# Substitutions in a nanobody against a Raineya orbicola sorting domain

Target, the Por secretion system C-terminal sorting domain from Raineya orbicola: MYNPVLENWAVERVYPNPAQNKANIDLVALFDENYTIKLFNLQGIEMYEQKGSINKGFNQIEVQFGNNLPKGTYLLLLTTPSQMYQHKLIVQ

Starting nanobody: EVQLVESGGGLVQAGGSLRLFCAASGFTVSDYNFAWLRQAPGKRREWVALIILGYIPEYADSVKDRFTISRDNAKNTVSLQMNSLKPEDTAIYFCARIEDDRISLWGQGTQVTVSS

The site spanned target strands bearing Lys38, Phe40, Leu75, Leu77 and Met84 to Gln86, plus neighbouring loops. The nanobody met it with CDR2, CDR3 and framework residues, including Trp47 against target Pro81. Numbering is sequential along each chain.

All structures and binding outcomes here were computed, not measured. Each variant was made from and compared with the reference, the best design up to that point.

## Asparagine 33 to arginine

Changing asparagine 33 to arginine in CDR1 made binding much less likely, by the model. Asn33 had only grazed target Gln86, and the variant had no reliable placement. A long, charged side chain may not have fitted there.

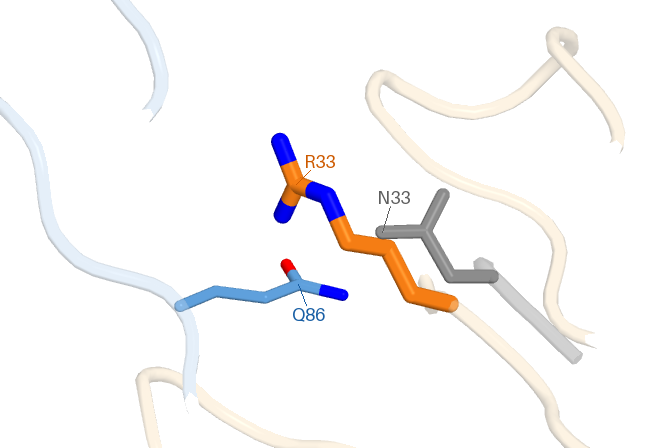
Asparagine 33 to arginine near target Gln86, with the old side chain gray, the new one orange and target residues blue. Dashes in these pictures mark polar contacts in a single prediction; the text counts only contacts that most of the models share.

## Isoleucine 56 to histidine

With isoleucine 56 changed to histidine in CDR2, the model rated binding far less likely. Ile56 had rested on target Gly44, where a polar aromatic ring perhaps sat poorly. No dependable complex emerged.

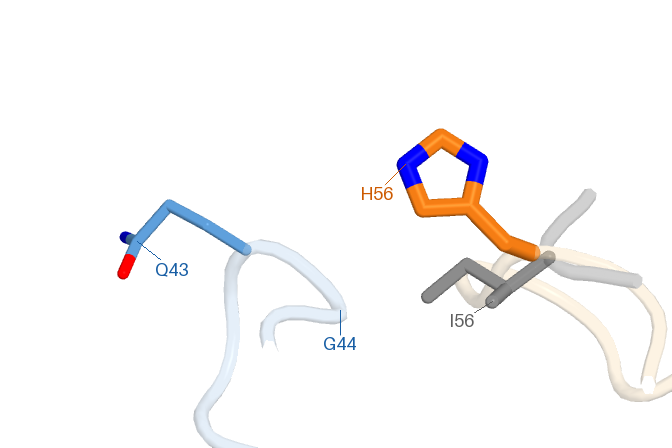
Isoleucine 56 to histidine beside target Gln43 and Gly44.

## Tyrosine 55 to arginine, arginine 102 to leucine

Tyrosine 55 to arginine in CDR2, paired with arginine 102 to leucine in CDR3, was much less likely to bind, by the model. Tyr55 had hydrogen-bonded to the backbone of target Leu42 and Gln43, while Arg102 had no stable partner. The variant's position was uncertain, and the two effects could not be separated.

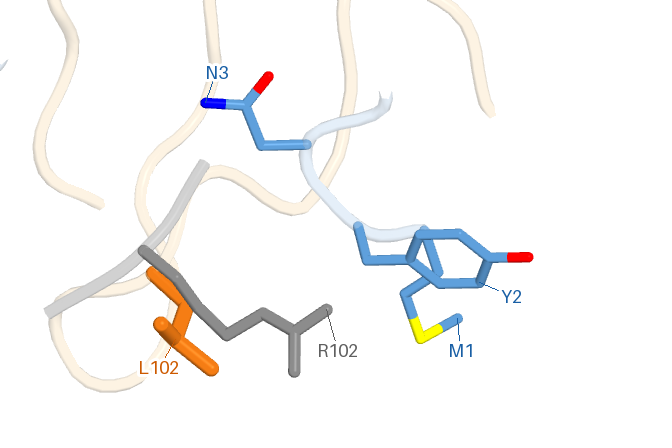
Arginine 102 to leucine near target Met1, Tyr2 and Asn3, with the variant overlaid on the reference pose.

## Serine 104 to asparagine

Serine 104 to asparagine in CDR3 left the modelled likelihood of binding about unchanged. Neither side chain touched the target consistently, and the loss of two hydrogen bonds elsewhere had no evident cost. Ser104 stayed.

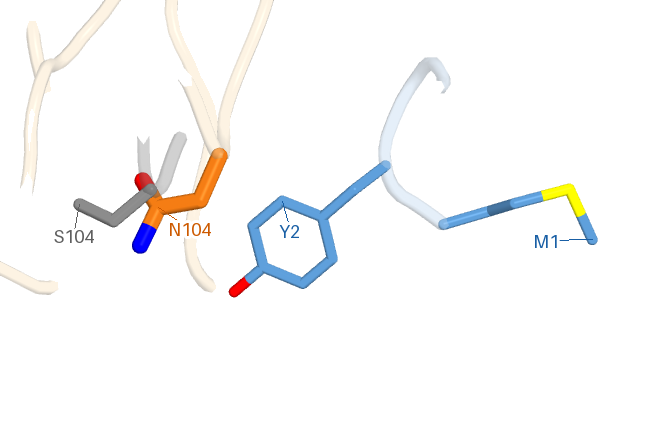
Serine 104 to asparagine near target Met1 and Tyr2.

## Aspartate 101 to tyrosine

Binding became far less likely in the model after changing aspartate 101 to tyrosine in CDR3. Asp101 had lain against target Tyr85 and Gln86. The variant found no settled position, suggesting too little room for the ring.

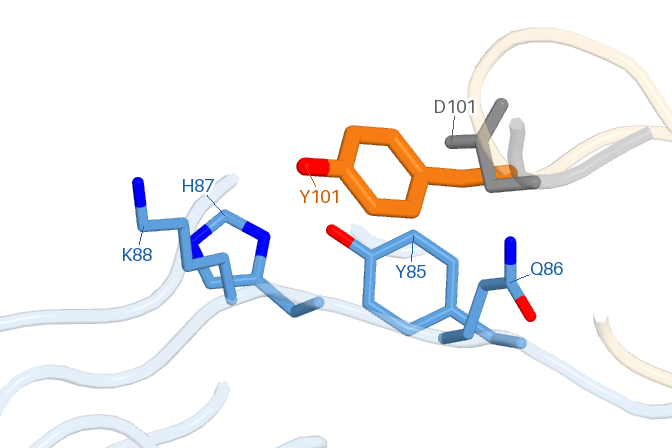
Aspartate 101 to tyrosine beside target Tyr85, Gln86, His87 and Lys88.

## Aspartate 100 to valine, aspartate 101 to asparagine

Together, aspartate 100 to valine and aspartate 101 to asparagine made the nanobody much less likely to bind, by the model. Its Asp100 backbone had hydrogen-bonded to target Gln86, and Asp101 had contacted Tyr85 and Gln86. No trustworthy structure showed what became of these contacts.

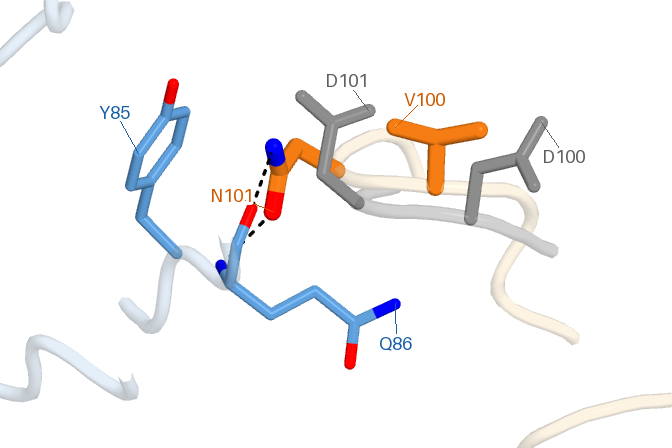
Aspartate 100 to valine and aspartate 101 to asparagine beside target Tyr85 and Gln86.

## Aspartate 101 to asparagine

Alone, aspartate 101 to asparagine was more likely to bind, by the model, and became the reference. Asn101 kept the packing on target Tyr85 and Gln86 and added a hydrogen bond to the Gln86 backbone, although the bond from nanobody Asp100 disappeared. An amide can donate a hydrogen bond where a carboxylate cannot, which plausibly explained the gain. The result also implicated Val100 in the preceding loss.

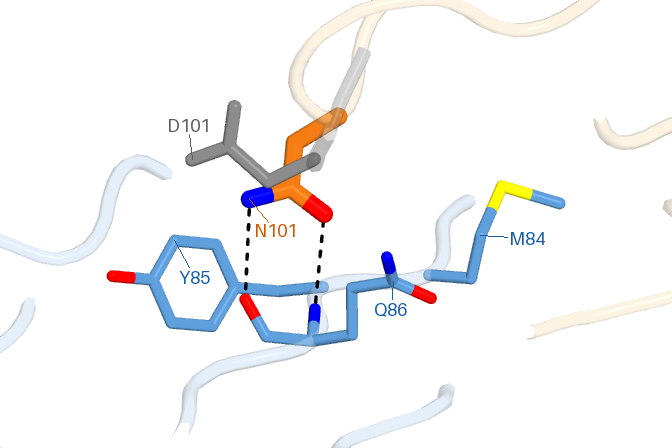
Aspartate 101 to asparagine beside target Met84, Tyr85 and Gln86.

## Asparagine 101 to leucine, isoleucine 103 to valine

The model judged asparagine 101 to leucine with isoleucine 103 to valine far less likely to bind. Leu101 still lay on target Tyr85 and Gln86 but lacked the backbone hydrogen bond, and Val103 lost a faint contact with target Tyr2. The missing bond was the likelier cause, though neither substitution was isolated.

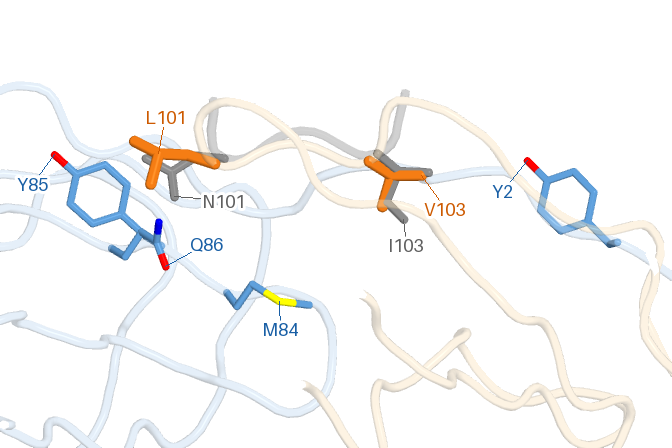
Asparagine 101 to leucine and isoleucine 103 to valine near target Tyr2, Met84, Tyr85 and Gln86.

## Isoleucine 103 to tyrosine

Isoleucine 103 to tyrosine in CDR3 made binding more likely, by the model, and was carried forward. Where Ile103 had brushed target Tyr2, Tyr103 packed on Met84 and hydrogen-bonded to the Ser82 backbone. A ring tipped with a hydroxyl seemed to suit both partners. Nanobody Ile98 also reached Met84, while Trp47 and Leu50 drew away from it.

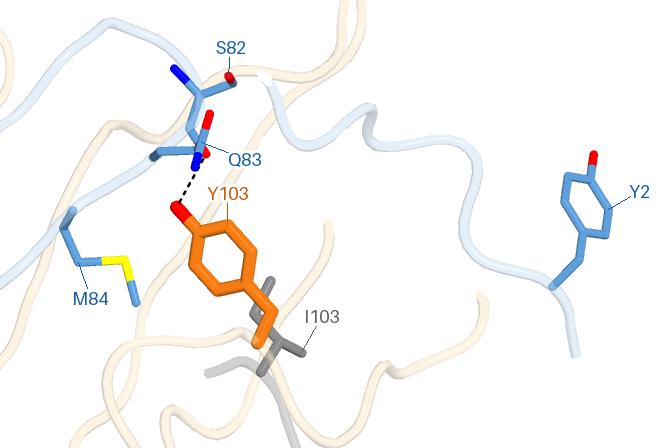
Isoleucine 103 to tyrosine near target Tyr2, Ser82, Gln83 and Met84.

## Leucine 50 to lysine

After leucine 50 to lysine in CDR2, modelled binding was much less likely. Leu50 had only skimmed target Thr79 and Met84, yet the variant could not be placed reliably. Burying a charge beside this largely nonpolar surface was probably costly.

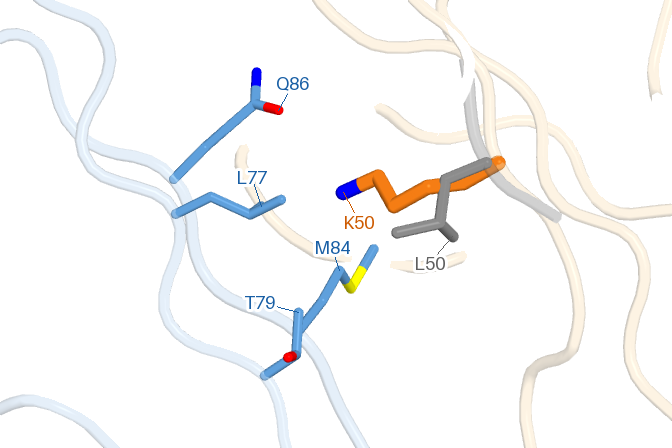
Leucine 50 to lysine near target Leu77, Thr79, Met84 and Gln86.

## Asparagine 101 to aspartate

Returning asparagine 101 to aspartate left the nanobody far less likely to bind, by the model. Packing on target Tyr85 survived, but the Gln86 backbone bond went, as did the bond from nanobody Tyr103 to target Ser82. This supported the need for a hydrogen-bond donor at 101.

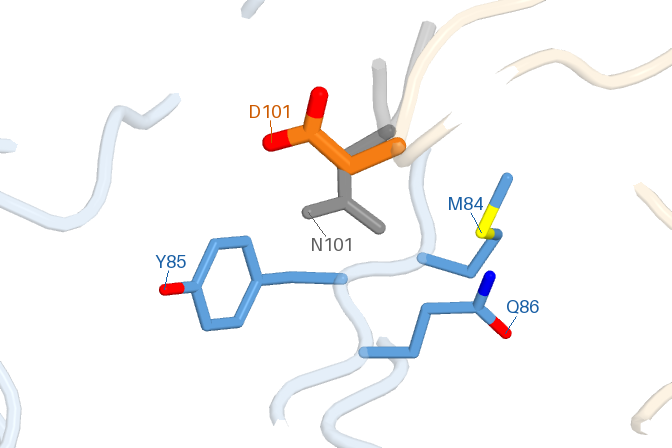
Asparagine 101 to aspartate beside target Met84, Tyr85 and Gln86.

## Tyrosine 103 to threonine

Tyrosine 103 to threonine was less likely to bind, by the model. Thr103 kept a hydroxyl but was apparently too short to reach target Ser82 or Met84. Nanobody Ile98 also left Met84, though Leu50 returned to it.

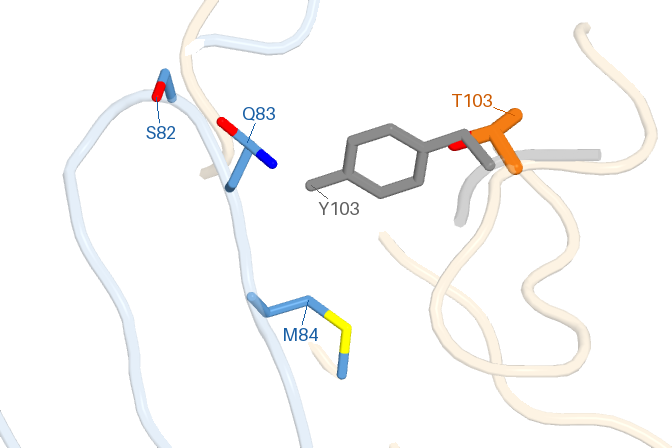
Tyrosine 103 to threonine near target Ser82, Gln83 and Met84.

## Leucine 53 to lysine

The model found binding much less likely with leucine 53 changed to lysine in CDR2. Leu53 had packed on target Leu75, whereas Lys53 made no lasting contact. Nanobody Ile52 also lost target Phe40 and Leu75 as Tyr55 moved onto them, so the charge may have unsettled the loop.

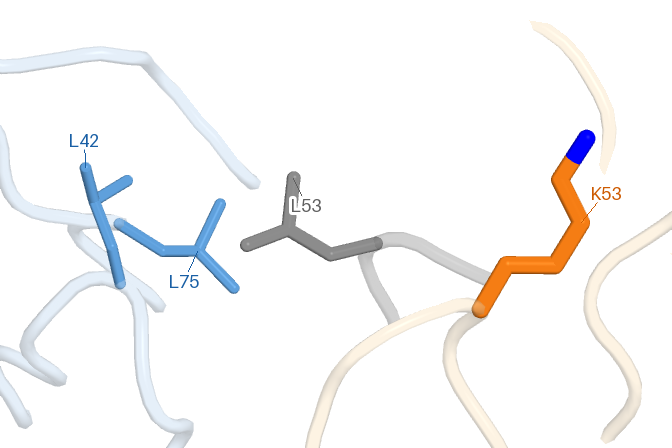
Leucine 53 to lysine near target Leu42 and Leu75.

## Isoleucine 52 to serine, isoleucine 98 to valine

Combining isoleucine 52 to serine in CDR2 with isoleucine 98 to valine in CDR3 made binding far less likely, by the model. Ile52 had covered target Phe40, Leu75 and Leu77, and Ile98 had touched Met84. Both substitutions removed nonpolar bulk, and either could explain the lack of a credible complex.

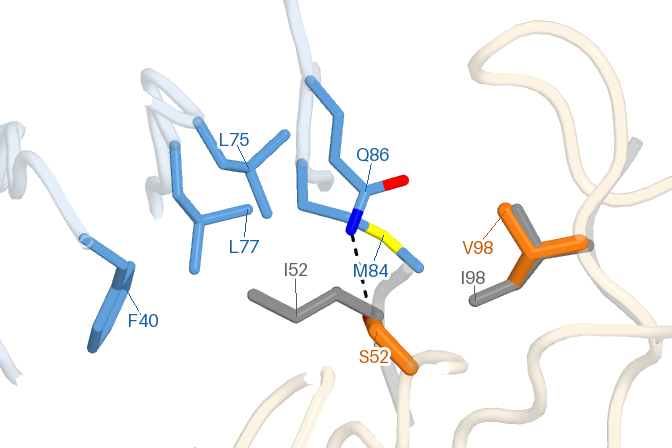
Isoleucine 52 to serine and isoleucine 98 to valine near target Phe40, Leu75, Leu77, Met84 and Gln86.

## Tyrosine 55 to valine, glutamate 58 to glutamine

Tyrosine 55 to valine with glutamate 58 to glutamine, both in CDR2, was more likely to bind, by the model, and became the reference. Val55 gave up the backbone bond to target Leu42 and took over packing on Phe40 and Leu75 from nanobody Ile52. Gln58 traded a salt bridge with target Lys38 for a hydrogen bond, kept Leu77 and added Phe40. Less polar residues may have suited this patch, but their individual shares were unresolved.

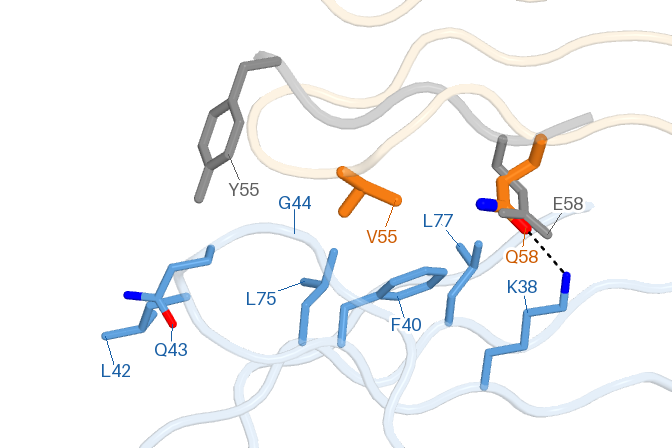
Tyrosine 55 to valine and glutamate 58 to glutamine near target Lys38, Phe40, Leu42, Gln43, Gly44, Leu75 and Leu77.

## Leucine 53 to phenylalanine, isoleucine 56 to proline

With leucine 53 to phenylalanine and isoleucine 56 to proline, the model rated binding more likely, and both were kept. Leu53 had by then lost contact, and Phe53 only brushed target Leu75. Pro56 packed on target Phe40 and Gly44, which Ile56 had merely grazed, while nanobody Gln58 left Phe40. Proline's compact ring may have fitted better or stiffened the loop, but it was not tested alone.

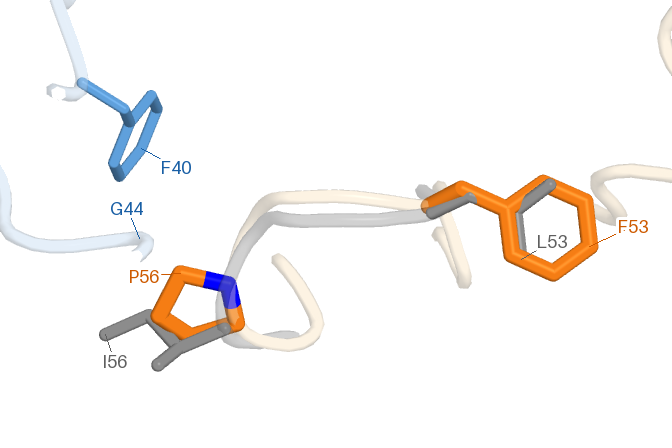
Leucine 53 to phenylalanine and isoleucine 56 to proline near target Phe40 and Gly44.

## The resulting design

The best design carried Phe53, Val55, Pro56, Gln58, Asn101 and Tyr103. By the model, it was far more likely to bind than the starting nanobody, and its interface was confidently predicted.

Final nanobody: EVQLVESGGGLVQAGGSLRLFCAASGFTVSDYNFAWLRQAPGKRREWVALIIFGVPPQYADSVKDRFTISRDNAKNTVSLQMNSLKPEDTAIYFCARIEDNRYSLWGQGTQVTVSS

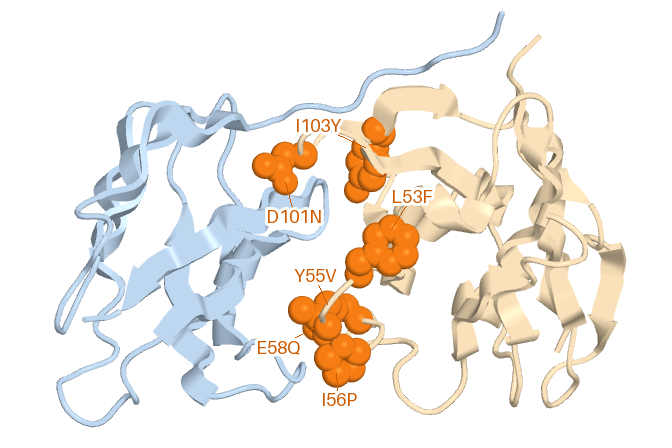
The whole final complex, with the target pale blue, the nanobody pale orange and side chains differing from the start as orange spheres.

## What the predictions favored

The clearest preferences lay in CDR3: a small hydrogen-bond donor at 101 for the target Gln86 backbone, and a long aromatic side chain with a hydroxyl at 103 for target Met84 and Ser82. In CDR2, the predictions favored compact nonpolar residues at 55 and 56 over target Phe40, Leu75 and Gly44, and a neutral amide at 58 beside target Lys38, although these arrived in pairs.

Retained nanobody residues completed the interface. Trp47 gripped target Thr79 to Pro81, Arg44 and Arg45 lay on target Phe31 and Leu6, Leu50 and Ile98 packed on target Met84, and Arg102 formed a salt bridge with target Glu7.

The predictions argued against positive charge at nanobody positions 33, 50 and 53, histidine at 56, aspartate or tyrosine at 101, a short side chain at 103, shrinking 52 and 98 together, and probably valine at 100.